# Designing a minibinder for a PadR domain

A phenylalanine projects from a helix at this site on the target, the transcription regulator PadR N-terminal domain-containing protein from the Bacteroidota/Chlorobiota group. Its binding partner is an 85-residue minibinder. Every structure and binding effect here is inferred by computation, not observed.

Target sequence: MRTLTKLEEYVLLAILNLKENAYLVTIQEFLDKQAYNPLSFGTLHVLLRRLEHAELIKHYVGEATSKRGGKAIKYYELTKLGIEALKEIEKVNSAMWINFSELV

Starting binder: MDERTAQRFAEFIQQEMEAYLRERGLDTGPFGERLRRAVRQAAERFEAAYRTLSRNGMPISPRDFEYDEEDLVEQIIHKLRRERD

The two are predicted to dock like this:
Amino acid sequence: MRTLTKLEEYVLLAILNLKENAYLVTIQEFLDKQAYNPLSFGTLHVLLRRLEHAELIKHYVGEATSKRGGKAIKYYELTKLGIEALKEIEKVNSAMWINFSELV
Amino acid sequence: MDERTAQRFAEFIQQEMEAYLRERGLDTGPFGERLRRAVRQAAERFEAAYRTLSRNGMPISPRDFEYDEEDLVEQIIHKLRRERD
């Protein structure tokens, strides 16, 4: 997977913004709050699996609540490759948008 | 992978999550009924995910449907409890 789709880019950005609080529910809520169409659990799950297989993210298991006794769920974080992919996207976007403000 | 296979995965995921609830007594009472409905809805969304991602030009493989039913059910429980707040 050499080129990321917009959906994949936005999932990576959601994980980046959520820091240590990135799990399926919070990622879904973050994307919904940014005025994108809501992604279903199924769609988001498949996107996360694909990004993990591409080694752009990794998971670790933690509790759903802030206290012990919670159930195990998967949290996500960006890998170095994931951060590098976002940096490249931002670099290209900046270049393509360079004169936008002046031209509109 | 094709849409028929994705439908079969979604049905299997639903059955596995429902069994998880039953084995733990989580499917009874008013919250249990909400949870059963949420599990069904989540499973149905796995089939829809195939169509959504295919339309976005993403090749989809059976490995993309791999799941951990404990994780999925606990995410659903967590979401339902947050919605009551």
């Amino acid at each position: 997977m050499r080129t990321l789709t917009k959906l994949e880019e936005y999932v990576l950005l959601a994980i980046l913004n959520l820091k240590e609080n990135a799990y399926l529910v919070t990622i879904q809520e973050f994307l919904d709050k940014q005025a994108y169409n809501p992604l279903s659990f199924g769609t988001l799950h498949v996107l996360l699996r694909r990004l993990e297989h591409a080694e752009l993210i990794k998971h670790y298991v933690g509790e759903a609540t802030s206290k012990r006794g919670g159930k195990a769920i998967k949290y996500y974080e960006l890998t170095k490759l994931g951060i590098e992919a976002l940096k490249e996207i931002e670099k290209v976007n900046s270049a393509m948008w360079i004169n936008f403000s002046e031209l509109v | 992978m094709d849409e028929r296979t994705a439908q079969r995965f979604a049905e299997f995921i639903q059955q596995e999550m429902e069994a998880y609830l039953r084995e733990r007594g989580l499917d009874t009472g008013p919250f249990g009924e909400r949870l059963r409905r949420a599990v069904r809805q989540a499973a149905e969304r796995f089939e829809a995910a195939y169509r959504t991602l295919s339309r976005n030009g993403m090749p989809i493989s059976p490995r993309d449907f791999e799941y951990d039913e404990e994780d999925l059910v606990e995410q659903i429980i967590h979401k339902l409890r947050r919605e009551r707040d």

Each variant makes one edit to the binder and is compared with the baseline, the best design so far.

## Helix 3 and the target's strand

Problem: Binder E70, in helix 3, has no consistent contact with the target. What is the expected binding outcome of E70L?

Solution: Probably much weaker binding. The variant cannot be placed reliably on the target. The contacts do not explain why, though glutamate may suit an exposed position better than leucine does.

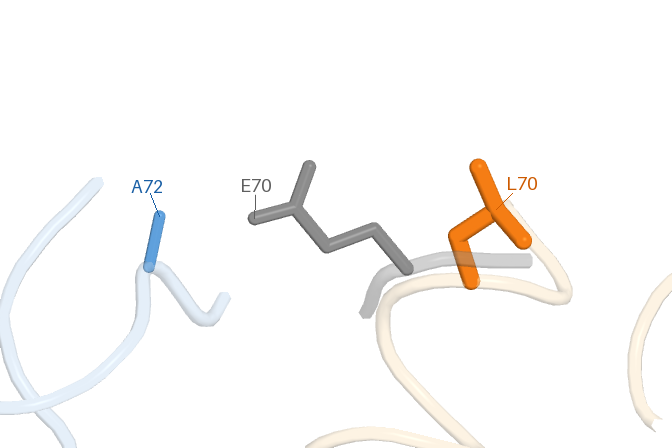
E70L near target A72, overlaid on the baseline pose, with the old side chain gray, the new one orange and the target blue. Here and below, any dashes link polar atoms that lie close in one sampled model; the text goes by what most predictions agree on, which may be fewer bonds.

Problem: Binder D71 rests against target K74 and hydrogen-bonds to its backbone. Is D71I predicted to be enhancing, neutral or detrimental?

Solution: Strongly detrimental, with no dependable binding pose. Isoleucine's side chain cannot hydrogen-bond, so a polar anchor on the strand is probably lost.

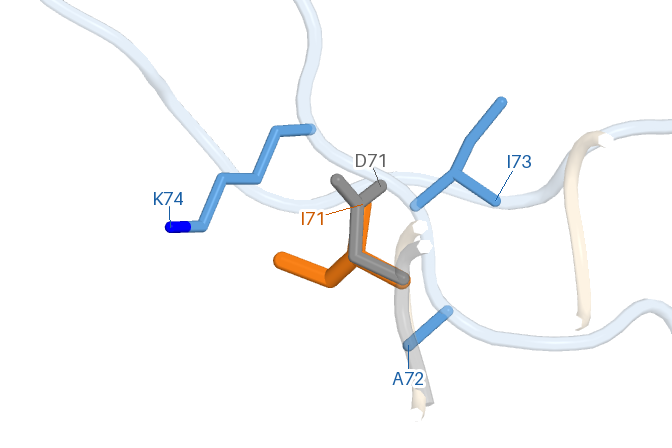
D71I, overlaid on the baseline pose, with target A72, I73 and K74.

Problem: Binder Q75 nestles among target Y23, L24, F41 and I73 and hydrogen-bonds to the V25 backbone. Would Q75Y strengthen the modelled grip?

Solution: No, it weakens it greatly, and the pose becomes uncertain. Tyrosine is probably too bulky for this pocket and unable to reproduce the amide's bond.

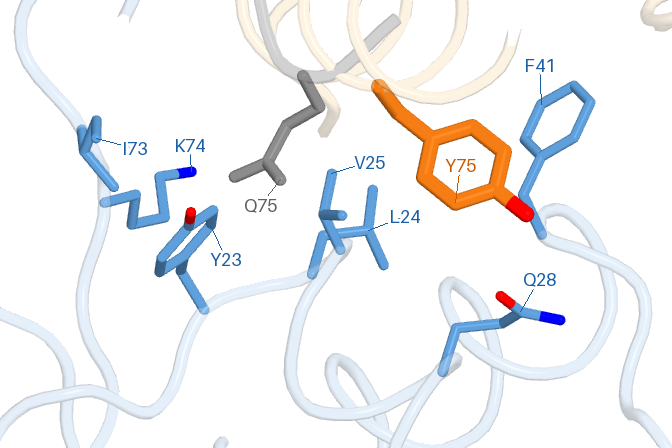
Q75Y among target Y23, L24, V25, F41 and I73.

## The binder's loop and helix 3

Problem: Binder P59, in the loop, hydrogen-bonds through its backbone to target R50. What is the expected outcome of P59D?

Solution: Probably much improved binding, and this variant becomes the baseline. D59 keeps the backbone bond. Binder I60 now meets target V46 and R50, while binder H78 leaves target A64. Removing proline may let the loop settle, and a negative charge may suit the nearby arginine, although D59 forms no salt bridge.

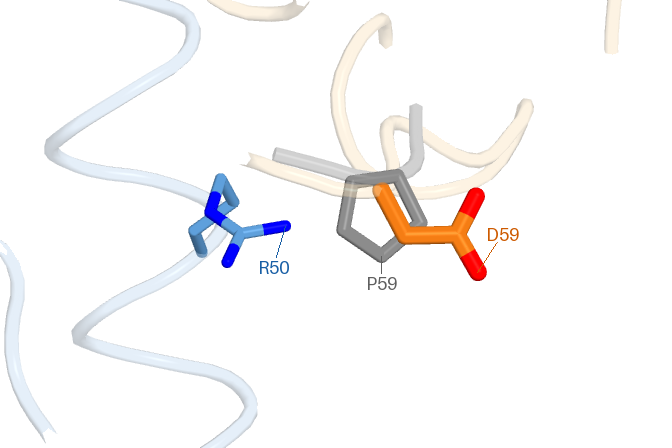
P59D beside target R50.

Problem: Binder D71 holds target K74 by packing and a bond to its backbone. How does D71F classify in predicted affinity?

Solution: Strongly detrimental, again without a trustworthy pose. Both a branched and an aromatic hydrophobe fare badly here, suggesting that aspartate's polar group matters.

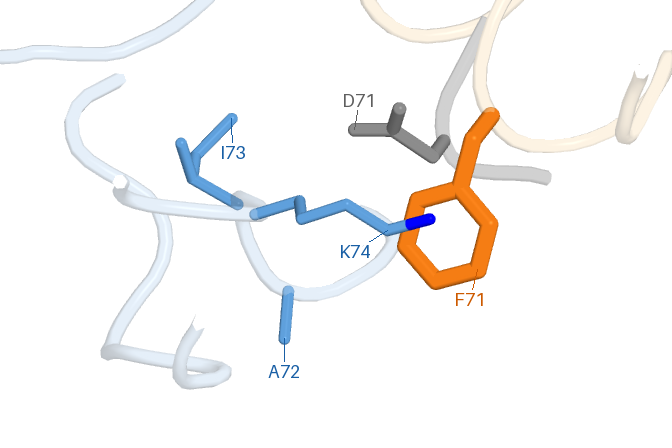
D71F with target A72, I73 and K74.

Problem: Binder Y67, in the loop, only grazes target H45. Would Y67V tighten the predicted grip?

Solution: No, it loosens it sharply, and no convincing pose emerges. So slight a contact cannot explain this; the ring may instead support the binder's own loop.

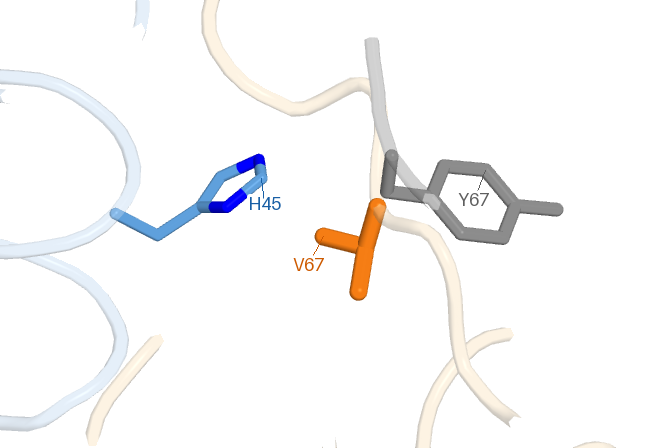
Y67V near target H45.

Problem: Binder H78, in helix 3, hydrogen-bonds to target Y23 and lies against Y23, V25 and T65. What outcome is expected from H78V?

Solution: Probably improved binding, and the edit joins the baseline. V78 still touches target Y23 and V25 but gives up the hydrogen bond and T65. A compact nonpolar group seems to suit this patch better than a polar ring.

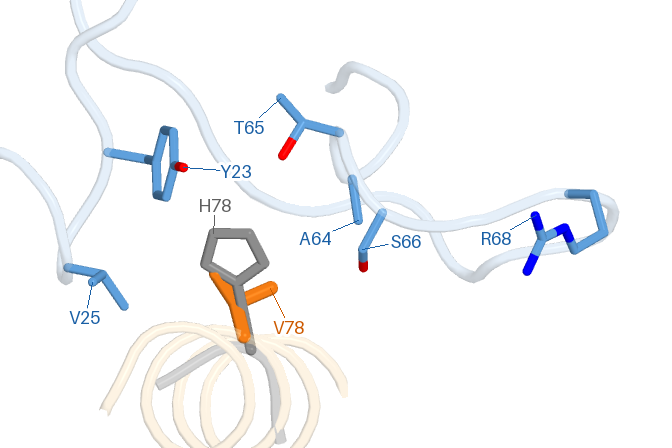
H78V with target Y23, V25 and T65.

Problem: Binder K79 leans on target V25 and F41 and hydrogen-bonds to Q28. Is K79P predicted to enhance affinity, leave it alone or harm it?

Solution: It is predicted to do severe harm. P79 keeps no stable contact, and the binder shifts. Binder D68 gains a salt bridge to target K74, but binder D71 loses its bond to that residue's backbone, and binder E66 its salt bridge to target R49. Proline probably distorts helix 3 as well as removing lysine's reach.

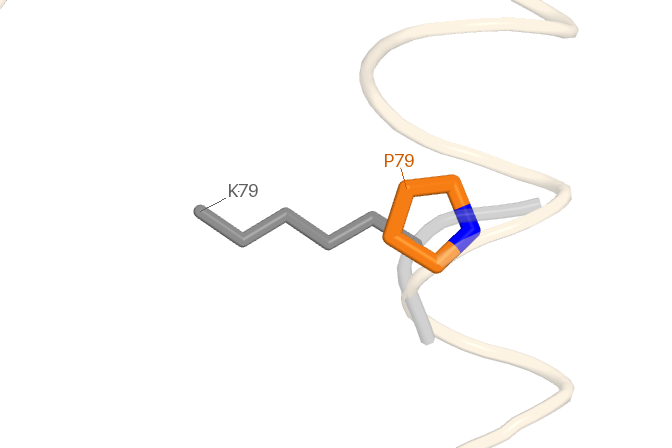
K79P, with the baseline binder laid onto the variant's pose and no target residue close enough to draw.

Problem: Binder M58, in the loop, sits against target T5, L7, E8, L47 and R50. Would I at this position, the edit M58I, strengthen the computed grip?

Solution: No, it stays roughly where it was, so M58 remains. Isoleucine reaches the same residues, although binder I60 and D64 lose their packing and salt bridge, respectively, with target R50. Either hydrophobic side chain apparently fills the spot.

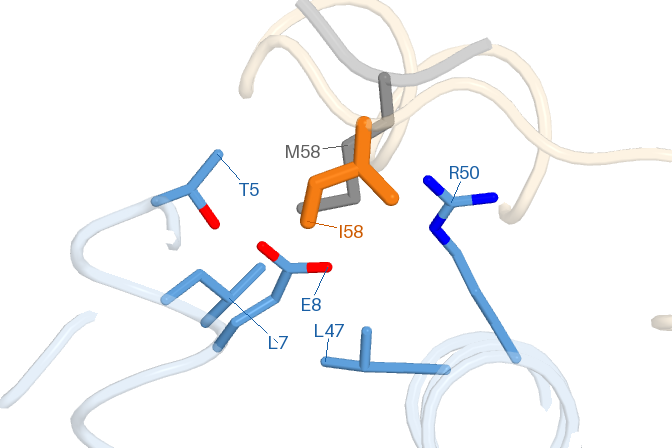
M58I among target T5, L7, E8, L47 and R50.

## Around the target's F41 helix

Problem: Binder R45, in helix 2, touches target S40. What is the expected binding outcome of R45E?

Solution: Probably improved binding, giving a new baseline. E45 keeps the S40 contact and hydrogen-bonds to the backbone of target F41 and G42. Backbone NH groups at the start of a helix lack partners, so the carboxylate plausibly caps them. Binder E66 gains packing on target R49 and H53, and binder E70 bonds to the target A72 backbone. The I60 contacts and D64 salt bridge in the binder's loop are lost.

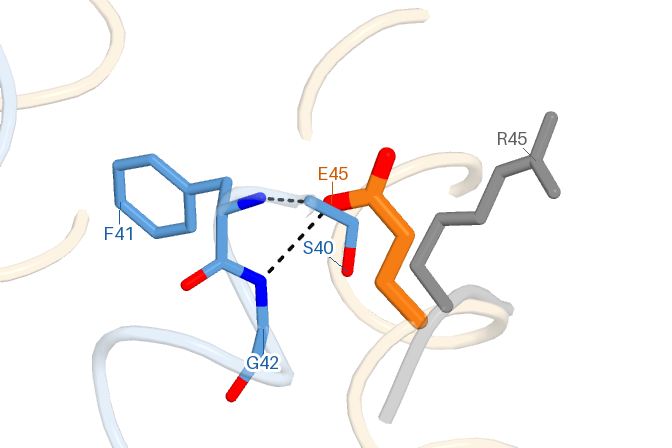
R45E with target S40, F41 and G42.

Problem: In this baseline, binder V78 touches target Y23. Is V78I enhancing, neutral or detrimental in the prediction?

Solution: Neutral, so V78 stays. I78 also reaches target V25 and I73, but binder Q75 loses I73 and binder E70 loses its bond to target A72. The gains and losses may cancel.

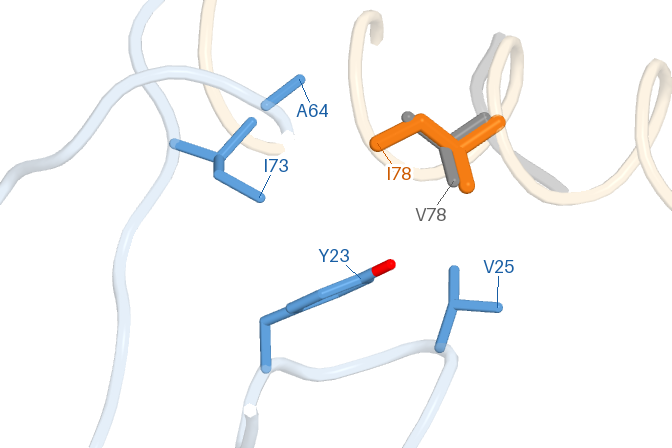
V78I with target Y23, V25, A64 and I73.

Problem: Binder E45 touches target S40 and bonds to the F41 and G42 backbone. Would E45S strengthen the predicted grip?

Solution: No, it holds about level, and E45 stays. Serine still bonds to the target G42 backbone, while binder F46 gains target F41 and binder I60 gains target V46. A hydroxyl seems to serve as a cap too, so negative charge may be optional.

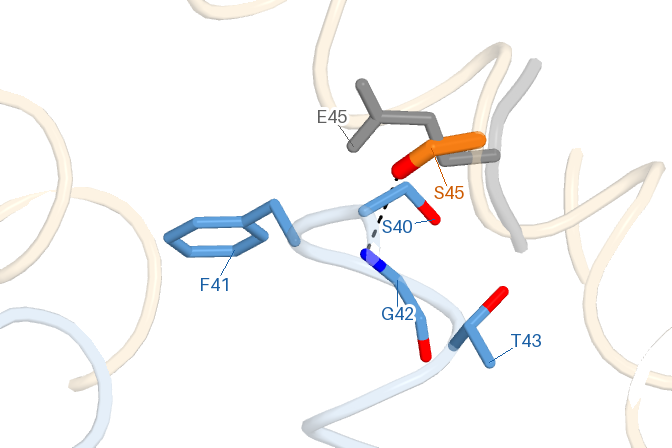
E45S with target S40, F41, G42 and T43.

Problem: Binder A49, in helix 2, faces target T43 and V46 at close range. What outcome is expected from A49S?

Solution: Probably unchanged binding, so A49 is kept. Serine touches the same residues, and binder R82 adds packing on target E29. The hydroxyl appears small enough to fit but finds no hydrogen bond across the interface.

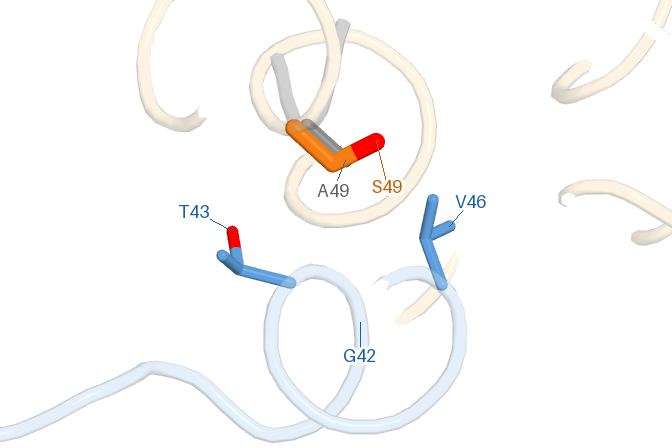
A49S with target G42, T43 and V46.

Problem: Starting again from binder A49 against target T43 and V46, how does A49M classify in predicted affinity?

Solution: Strongly detrimental. M49 keeps those contacts, but binder L53 lifts off target T43, V46 and L47. Binder Y50 reaching target V46, and binder D64 regaining its salt bridge to target R50, do not compensate. The long side chain probably wedges the helices apart.

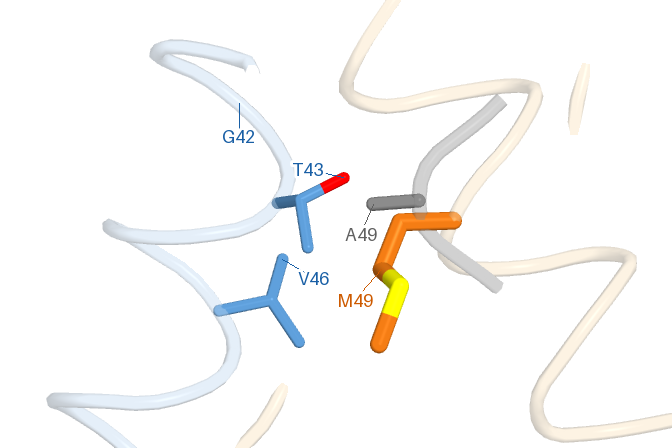
A49M with target G42, T43 and V46.

Problem: Binder E45 meets target S40 and the backbone of F41 and G42. Would E45L strengthen the modelled grip?

Solution: No, it weakens it. Leucine touches target S40 but makes neither hydrogen bond. Binder F46 and A49 lose target V46, although binder I60 gains it. Nonpolar packing apparently cannot replace the cap.

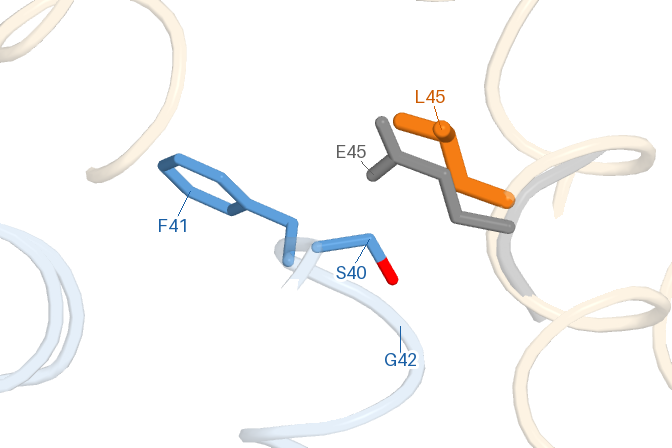
E45L with target S40, F41 and G42.

Problem: What is the expected outcome of E45P, at the same binder glutamate that bonds to the target's F41 and G42 backbone?

Solution: Probably diminished binding. Proline keeps only the target S40 contact. Binder F46 trades target V46 for F41, and binder E66 stops packing on target R49 and H53. As with leucine, the missing cap is a likely cause, and proline may also strain helix 2.

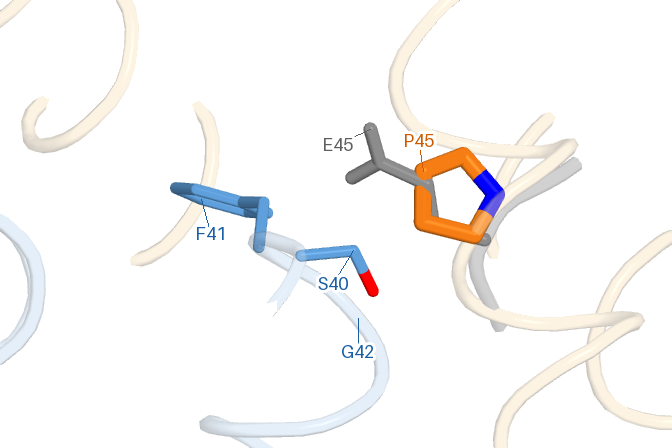
E45P with target S40, F41 and G42.

Problem: Binder R63, in the loop, lies against target H53. Is R63Q predicted to be enhancing, neutral or detrimental?

Solution: Neutral, and R63 stays. Glutamine makes the same contact, so the positive charge seems to contribute little.

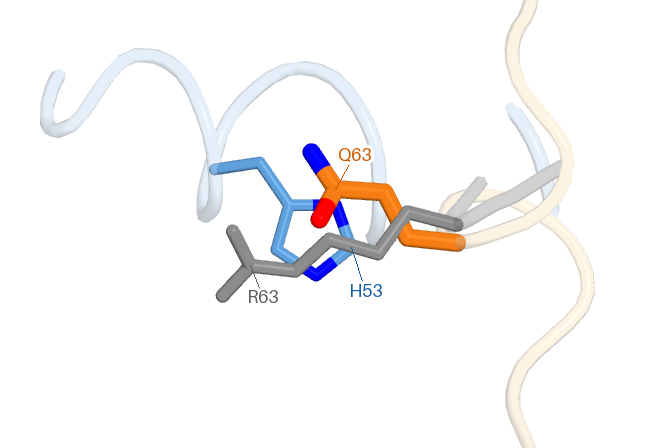
R63Q beside target H53.

Problem: Binder F46, in helix 2, covers target G42, H45 and V46. Would F46Q strengthen the predicted grip?

Solution: No, it weakens it. Glutamine still touches target G42 and V46 and hydrogen-bonds to H45. However, binder A42 loses target F41, and binder E66 loses its backbone bond to target H45 and its packing on R49. The broad ring probably seats this region better than a flexible amide.

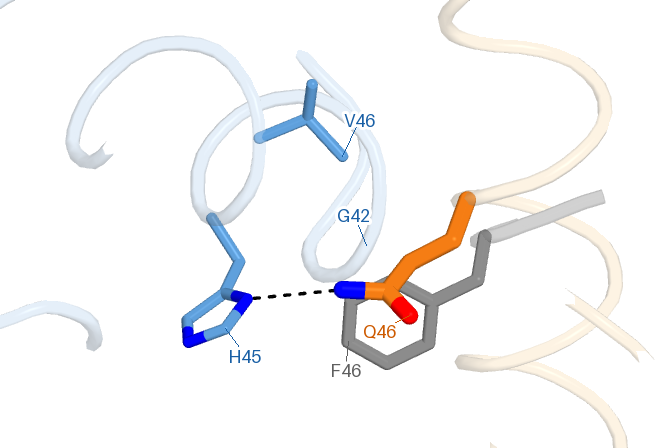
F46Q with target G42, H45 and V46.

## The whole interface

The best design carries P59D, H78V and R45E. It is predicted to bind far better than the start, with a confidently modelled interface.

Final binder: MDERTAQRFAEFIQQEMEAYLRERGLDTGPFGERLRRAVRQAAEEFEAAYRTLSRNGMDISPRDFEYDEEDLVEQIIVKLRRERD

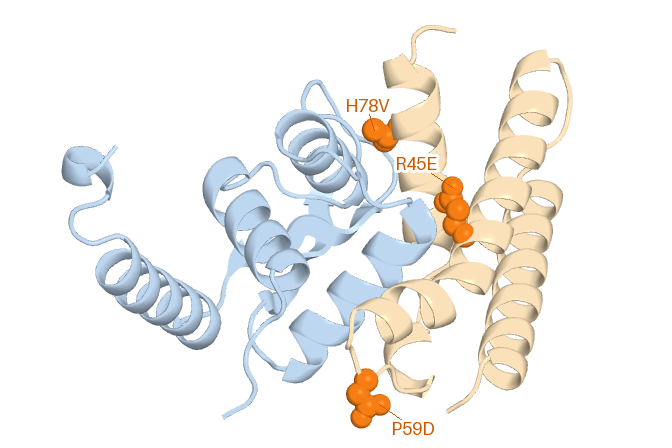
The final complex, with the target pale blue, the binder pale orange and the edited side chains as orange spheres.

Along the target's F41 helix, the predictions favor a hydrogen-bond acceptor at binder position 45, glutamate or serine, over arginine, leucine or proline. They favor phenylalanine over glutamine at 46, and alanine or serine at 49, where methionine displaces binder L53 from target T43, V46 and L47.

In the binder's loop, they favor aspartate over proline at 59, beside target R50, and tyrosine over valine at 67. Position 58 accepts methionine or isoleucine, and 63 accepts arginine or glutamine.

In helix 3, they favor keeping E70, with D71 bonded to the target K74 backbone, Q75 to the V25 backbone and K79 to Q28. Valine or isoleucine suits position 78, against target Y23. The edits they disfavor here are hydrophobes at 70 or 71, a bulky ring at 75 and proline at 79.